# Residue changes in a minibinder against phloem protein 2

The target is phloem protein 2 from fabids.

Target sequence (possibly one domain of the protein): MGKNCFMFYARDLSITWSENNNYWTWRQLKDASEESIEIAELVDVCWLEVHGKFDTKKLSPASLYEVTFVVMLKCPARGWKIPVNVALNLPDGSKQERKVGMLQQPKEQWMEIPVGEFRTSPEMLGEIQVSMYEFDGGKWKGGLIIKGVKIQPKTTC

Starting minibinder, 92 residues: MPEIEINVPRLKTTHGASPREMLRRVLGHAVATFEKEGYSASLEVDDNSGVLSLDSGARVRIPLNPDSADTITAEELFDEIMKAAREALARQ

Modelled complex:
């Protein structure tokens, strides 16, 4: 039985100052189907803050889901020696959060950054919020590209 | 000493941050912005307010206003701080 998967692209996210071209540039990405999506390229910020909100009602019941950011670091990329925070806020009020080292992944390739996971249930019916943020350190960051957030079933072993 | 005090609503916080820590982060962004423009800048924050200082002598004070019913976001507060700081610079 197939389970529902969702991809929420960068335009569906709330990205702080994303319409200011000193900080972010929006670019078109075309795939083989000729569909065009917009991706967000970080030009230069100290204040990285990205949020997405999604309703779990469309997900398959009684299923384990993983939430991941789909991003890329360009070559060159600047300011990623400090870790980035990712967090998943769930409808039952719980929160999963961790710090991620961005430089552990190959540049110029799409990478999936796990944010958290949850099992669909009546108690998990409602809105989740997924976040990526770093604004403690006063360091300018650049060269991050955000494609979006993927919510997909996790295969259990 | 020109000091502009900006009267803003209660600063919204996110990700478990205290209002003091959130203000420090917003002021840190302002300092980094002015340093990129060639100024020397500093910040001070306590439980009641924060101050942005430029080496020109310009200063901006931001009371936290925790009892205000209205709120301001960090993005909006940053804009208000930068506007006030540039006004203080222009008075010199």
């Amino acid at each position: 039985m197939g389970k529902n998967c969702f991809m929420f692209y960068a335009r569906d996210l709330s990205i702080t100052w994303s319409e200011n071209n000193n900080y972010w540039t929006w670019r078109q990405l075309k795939d083989a189907s000729e569909e065009s999506i917009e991706i967000a390229e970080l030009v230069d910020v100290c204040w990285l803050e990205v949020h997405g909100k999604f309703d779990t009602k469309k997900l398959s019941p009684a299923s384990l889901y993983e939430v991941t950011f789909v991003v890329m670091l360009k070559c060159p990329a600047r300011g990623w020696k400090i870790p980035v925070n990712v967090a998943l806020n769930l409808p039952d009020g719980s929160k999963q959060e961790r710090k991620v080292g961005m430089l552990q992944q190959p540049k110029e390739q799409w990478m999936e950054i796990p944010v958290g996971e949850f099992r669909t249930s009546p108690e998990m019916l409602g809105e989740i919020q997924v976040s990526m943020y770093e604004f403690d350190g006063g360091k300018w960051k650049g060269g991050l590209i955000i494609k979006g957030v993927k919510i997909q079933p996790k295969t259990t072993c | 000493m020109p000091e502009i005090e900006i009267n803003v609503p209660r600063l919204k916080t996110t990700h478990g941050a205290s209002p003091r820590e959130m203000l420090r982060r917003v002021l840190g962004h302002a300092v980094a912005t002015f340093e990129k423009e060639g100024y020397s800048a500093s910040l001070e924050v306590d439980d009641n307010s924060g101050v942005l200082s430029l080496d020109s002598g310009a200063r901006v004070r931001i009371p936290l206003n925790p009892d205000s019913a209205d709120t301001i976001t960090a993005e909006e507060l940053f804009d208000e701080i930068m506007k006030a700081a540039r006004e203080a610079l222009a008075r010199q």

None of these proteins has been made or put to a binding test; every structure and every outcome below is computed.

## Helix 1 of the binder, along Asp44, Trp47, Asp136 and Trp140 of the target

Step 1 is p.Lys36Asn, on helix 1 of the binder. The change is predicted to impair binding, and the parent stays as it was. In the parent, Lys36 forms a salt bridge with the target's Asp44 and lies against the target's Trp140. With Asn36 the model settles on no reliable pose, so no new contacts can be read. A likely reason is that asparagine is uncharged and cannot replace the salt bridge.

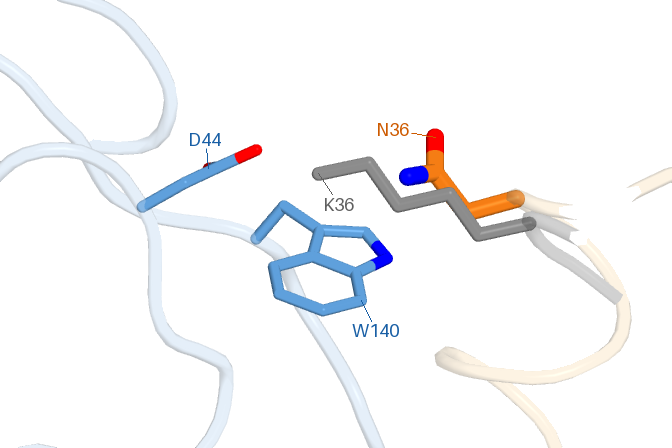
Binder change p.Lys36Asn beside target residues Asp44 and Trp140, with the old side chain gray, the new one orange and the target's residues blue. Here and below, any dashes link polar atoms that lie close in one sampled model; some don't hold up in repeat predictions, and the text doesn't count them.

Step 2 is p.Glu21Lys/p.Ala74Gly, one change on each binder helix. The pair ranks lower than the parent and is not kept. Glu21 sits near the target's Asp136, a like charge that lysine would turn into an opposite one. Ala74, on helix 2, rests on the target's Trp47, and glycine has no side chain to do the same. Losing that small greasy contact may matter, but the pose is uncertain and the two changes cannot be told apart.

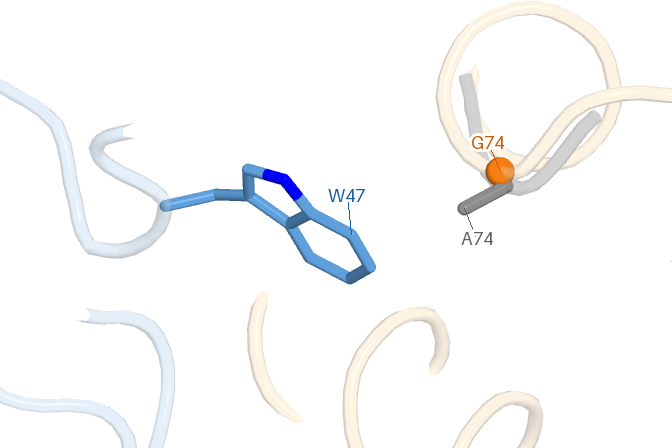
Binder change p.Ala74Gly beside target residue Trp47.

Step 3 is p.Lys36Arg, back on helix 1. It ranks level with the parent, which is retained with Lys36. Arginine repeats what lysine does here: a salt bridge with the target's Asp44 and contact with the target's Trp140. Both side chains are long and positively charged, which probably explains the even result.

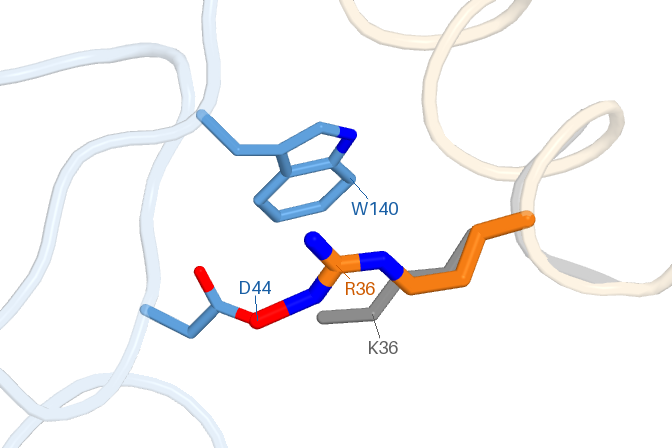
Binder change p.Lys36Arg beside target residues Asp44 and Trp140.

Step 4 is p.Arg25Glu, one helical turn or so after Glu21. This change is predicted to weaken binding by a wide margin, so the parent keeps Arg25. That arginine touches the target's Trp47 and Phe135 and forms a salt bridge with the target's Asp136. Glutamate would put a negative charge beside that aspartate, and repulsion is a plausible cause. The variant's own pose is too uncertain to show it.

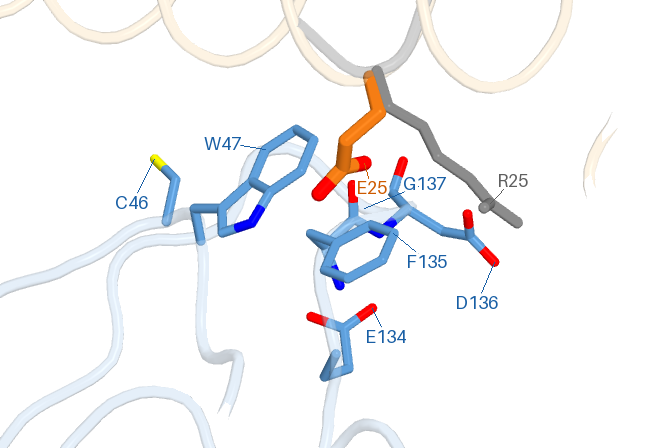
Binder change p.Arg25Glu, laid onto the earlier design's pose, beside target residues Cys46, Trp47, Glu134, Phe135, Asp136 and Gly137.

## Helix 2 at Thr16 and Trp17 of the target, and the binder's first loop

Step 5 is p.Glu75Ile, on helix 2 of the binder. The prediction puts it even with the parent, and Glu75 remains. Glu75 packs against the target's Thr16 and Trp17 and also hydrogen-bonds with Trp17. Ile75 keeps the packing and loses the hydrogen bond. Greasy contact with the tryptophan may make up for that loss.

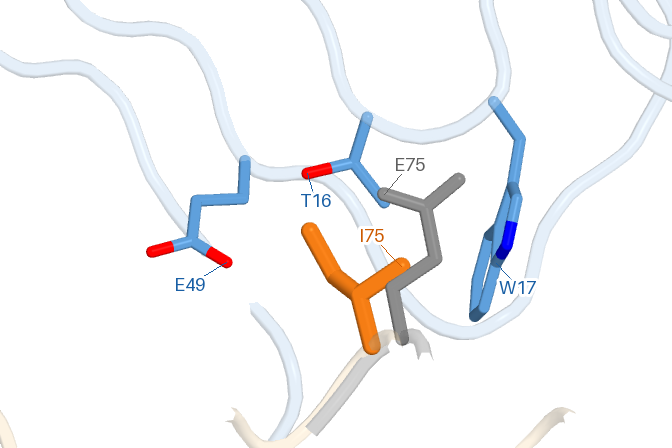
Binder change p.Glu75Ile beside target residues Thr16, Trp17 and Glu49.

Step 6 is p.Asn7His, in the loop near the start of the binder. It makes no real difference to the predicted ranking, and the parent is unchanged. Neither Asn7 nor His7 has a lasting contact with the target, so a side chain swap here has little to act on.

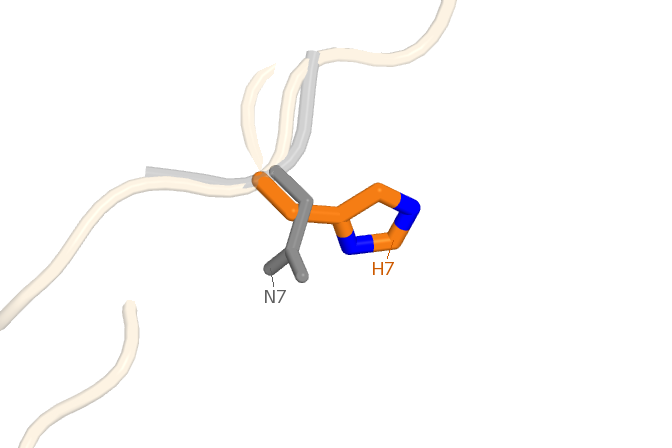
Binder change p.Asn7His, with no target residue close enough to be drawn.

Step 7 is p.Glu75Lys, at the helix 2 position of step 5. It is predicted to improve binding, and Lys75 is carried forward in the new parent. Lysine still packs against the target's Thr16 and Trp17, without glutamate's hydrogen bond to Trp17. Elsewhere, the binder's His15 loses its contact with the target's His51. The listed contacts therefore show no gain. One possible reason is charge, since the target's Glu19 is close by and would favor a positive neighbor, although this pose shows no settled salt bridge.

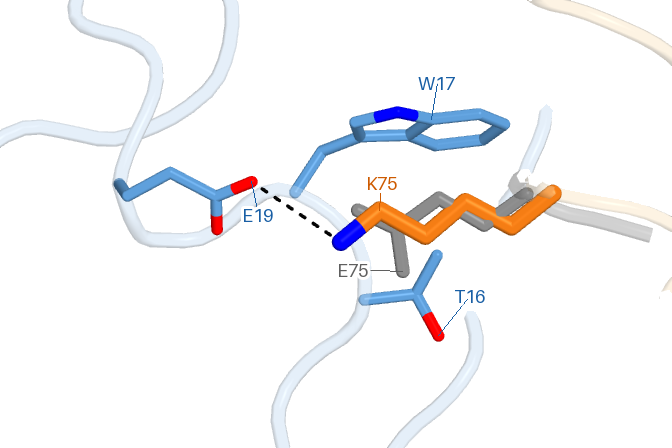
Binder change p.Glu75Lys beside target residues Thr16, Trp17 and Glu19.

## Helix 1 near Trp140 of the target, and the His15 loop of the binder

Step 8 is p.Glu21Gln/p.Ala32Pro, both on helix 1. Together they come out far behind the parent, and neither is kept. Ala32 packs against the target's Gly138 and Trp140, and its backbone hydrogen-bonds to Trp140. Gln21 removes the like charge near the target's Asp136. Proline commonly disturbs a helix when placed inside one, which makes it the likelier culprit, but the pair was not separated and its pose is unreliable.

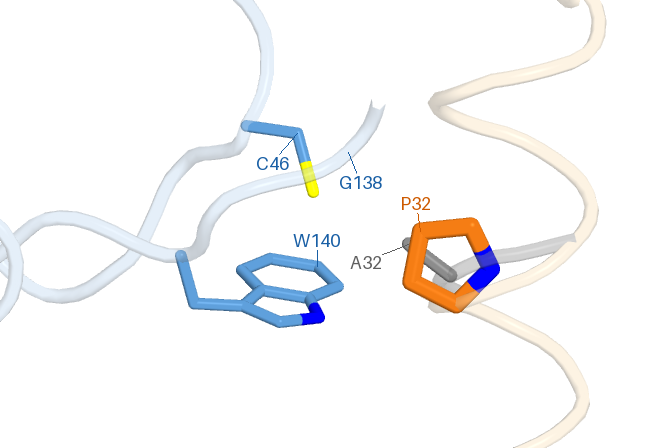
Binder change p.Ala32Pro, laid onto the earlier design's pose, beside target residues Cys46, Gly138 and Trp140.

Step 9 is p.His15Asn, in the loop before helix 1. It ranks much lower than the parent, which keeps His15. In this parent, His15 hydrogen-bonds with the target's Lys95 and packs against the target's Tyr133. No dependable pose emerges for Asn15. Asparagine is polar but has no aromatic ring to set against the tyrosine, which may be what costs it.

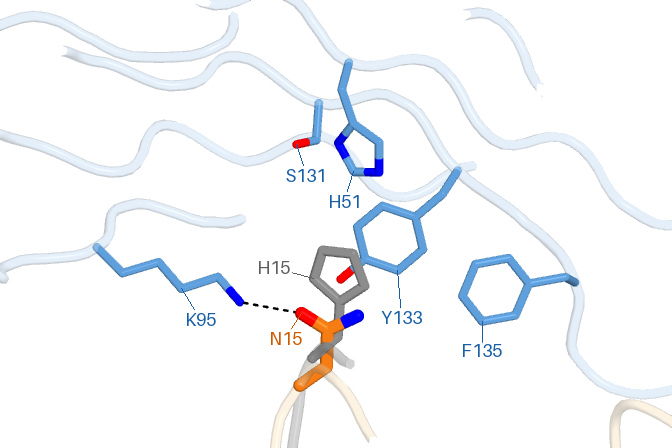
Binder change p.His15Asn beside target residues His51, Lys95, Ser131, Tyr133 and Phe135.

Step 10 is p.His15Phe, at the same loop position. The prediction finds it on a par with the parent, so His15 stays. Phe15 gives up the hydrogen bond with the target's Lys95 but packs against the target's His51, Ser131, Tyr133 and Phe135. Its aromatic ring probably compensates for the lost polar contact.

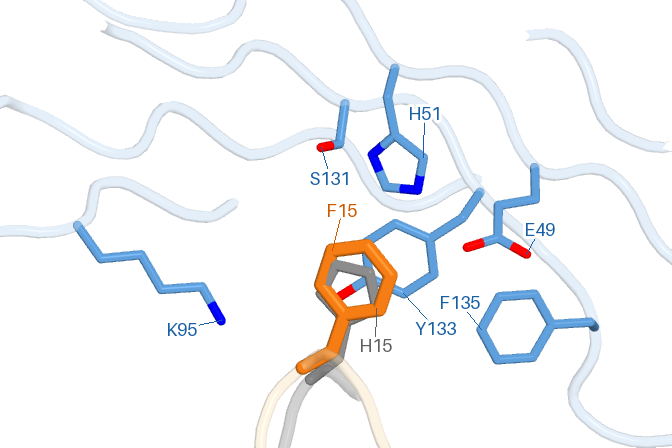
Binder change p.His15Phe beside target residues Glu49, His51, Lys95, Ser131, Tyr133 and Phe135.

## Both binder helices, over Trp47 and Trp17 of the target

Step 11 is p.Glu21Ala/p.Ala74Asn, one change on each helix. The combination is predicted to weaken binding, and the parent stands. Ala21 has no steady contact with the target, and the like charge near the target's Asp136 is gone. Asn74 still packs against the target's Trp47, as Ala74 does. These contacts do not explain the poorer rank, nor do they show which change is responsible.

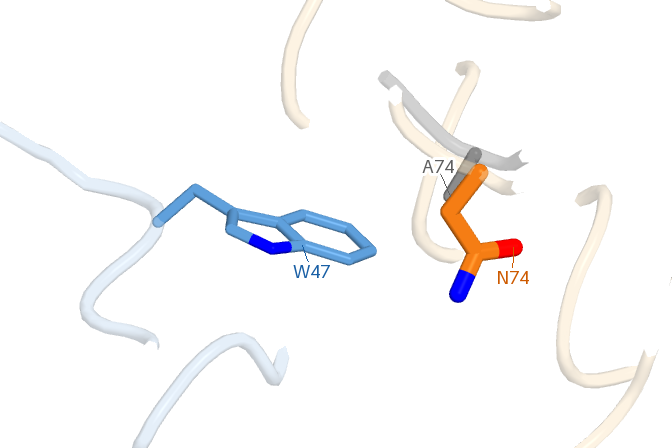
Binder change p.Ala74Asn beside target residue Trp47.

Step 12 is p.His29Ile/p.Thr33Val, two changes on helix 1. The pair falls far behind in the prediction, so His29 and Thr33 remain. His29 packs against the target's Trp17, Cys46 and Trp47, while Thr33 has only slight contact with the target's Trp140. The new pose cannot be trusted. Replacing an aromatic ring with isoleucine between two tryptophans may be the larger loss, though the pair leaves this open.

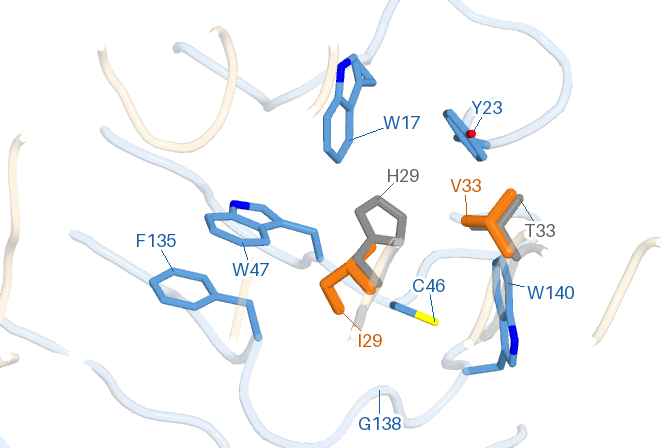
Binder changes p.His29Ile and p.Thr33Val beside target residues Trp17, Tyr23, Cys46, Trp47, Phe135, Gly138 and Trp140.

Step 13 is p.Arg25Ile, at the helix 1 position of step 4. It is predicted to impair binding severely, and Arg25 is kept. The arginine's contacts with the target's Trp47 and Phe135, and its salt bridge with the target's Asp136, have no readable replacement. Isoleucine would place a bulky, greasy side chain near a charged aspartate, a plausible mismatch.

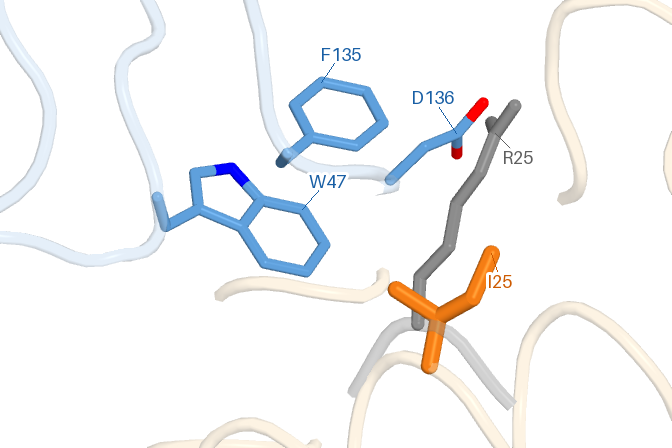
Binder change p.Arg25Ile beside target residues Trp47, Phe135 and Asp136.

Step 14 is p.Lys75Asp, on helix 2. It comes out behind in the prediction, and the parent retains Lys75. Asp75 still packs against the target's Trp17 but no longer against the target's Thr16. It is shorter than lysine and negatively charged, and that charge probably sits badly near the target's Glu19.

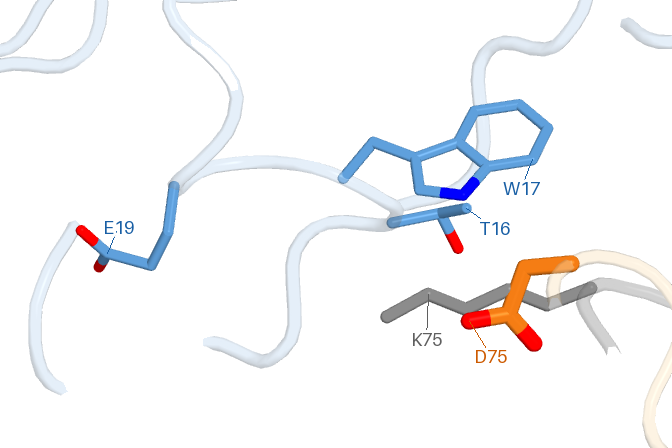
Binder change p.Lys75Asp beside target residues Thr16, Trp17 and Glu19.

## The middle of helix 1, and the binder's first loop again

Step 15 is p.His29Phe/p.Lys36Arg, both on helix 1. The pair ranks higher than the parent, and both changes are carried forward. Phe29 keeps the contacts with the target's Trp17, Cys46 and Trp47 and adds the target's Tyr23 and Trp140. Arg36 keeps the salt bridge with the target's Asp44 and the contact with Trp140, and stays near a like charge on the target's Arg78. Since p.Lys36Arg alone was even in step 3, the larger aromatic surface of Phe29 is the likelier source of the gain. That comparison comes from an earlier parent, so it is a hint only.

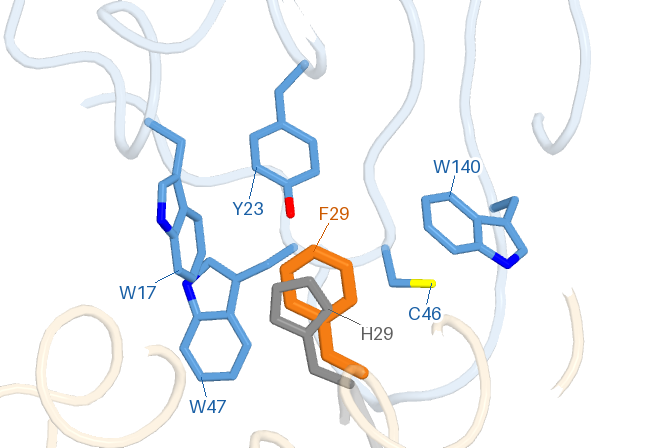
Binder change p.His29Phe beside target residues Trp17, Tyr23, Cys46, Trp47 and Trp140.

Step 16 is p.Arg25Gly, on helix 1. It is predicted to strengthen binding, and Gly25 joins the parent. The salt bridge with the target's Asp136 disappears, leaving only faint contact with the target's Trp47, Phe135, Asp136 and Gly137. Elsewhere, the binder's Thr14 and His15 gain hydrogen bonds to the target's Glu49, and Phe29 also reaches the target's Val45. Removing a large side chain may let the neighboring parts settle closer, but the contacts do not prove this.

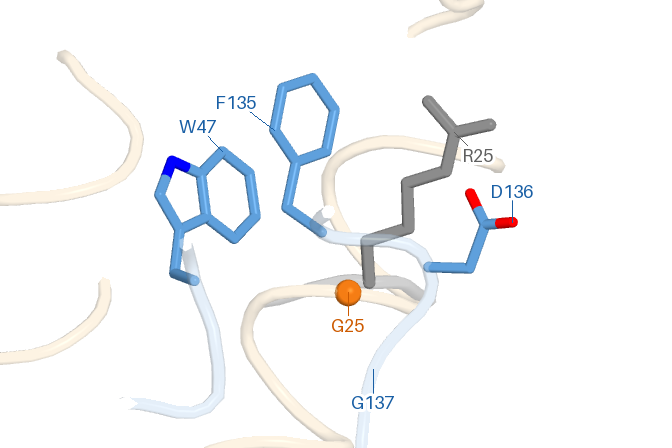
Binder change p.Arg25Gly beside target residues Trp47, Phe135, Asp136 and Gly137.

Step 17 is p.Asn7His, the loop change of step 6 made on the current parent. Once more the prediction shows no meaningful shift, and Asn7 stays. Neither side chain has a steady contact with the target, which fits the flat result.

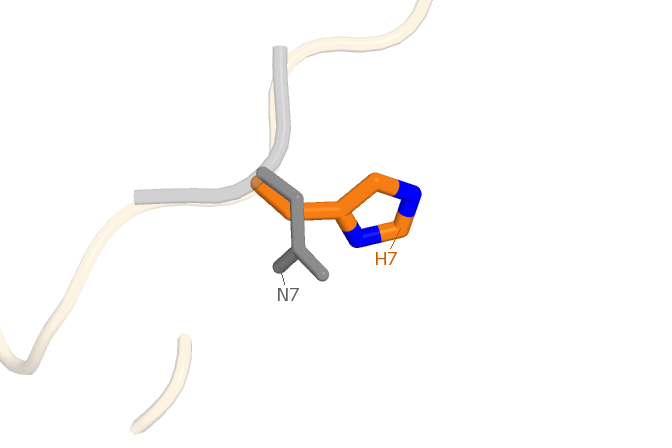
Binder change p.Asn7His on the later parent, with no target residue close enough to be drawn.

## The assembled interface

The best design overall is the parent left after step 16. It carries p.Arg25Gly/p.His29Phe/p.Lys36Arg/p.Glu75Lys and ranks far higher than the starting design in the prediction. Its modelled interface is confident, and Lys75 now forms a salt bridge with the target's Glu19.

Final binder sequence: MPEIEINVPRLKTTHGASPREMLRGVLGFAVATFEREGYSASLEVDDNSGVLSLDSGARVRIPLNPDSADTITAKELFDEIMKAAREALARQ

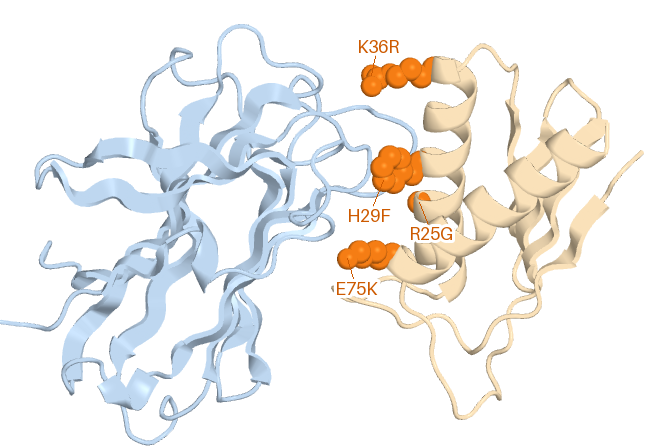
The whole final complex, with the target pale blue, the binder pale orange and the side chains that differ from the start shown as orange spheres.

## What this target wants from a binder

The predictions favor a greasy, aromatic core with positive charges at its edges. Position 29 faces the target's tryptophans and appears to want a large aromatic side chain: phenylalanine is in the better pair, isoleucine in a much poorer one. Position 15 also seems to want a ring, as histidine and phenylalanine rank evenly and asparagine far lower.

Position 36 calls for a long, positive side chain to pair with the target's Asp44; lysine and arginine serve equally, asparagine does not. At position 75, lysine ranks best, glutamate and isoleucine lie level below it, and aspartate falls behind lysine. A positive charge near the target's Glu19 is therefore favored.

Position 25 is a caution against trusting a visible salt bridge too much. Glycine outranks arginine once Phe29 and Arg36 are present, whereas glutamate and isoleucine, tried on earlier parents, rank far lower. Small is favored here; negative or bulky and greasy is best avoided.

Ala74 and Ala32 are best left alone, though changes at both were tried only alongside changes at Glu21, so the blame is unresolved. Removing the like charge at position 21 never brought a gain in those pairs. Met22, Val26 and Phe78 pack against the target's tryptophans and were never varied, so their greasy character is a sensible thing to keep, not a tested rule. Position 7 lies away from the target and offers little to gain.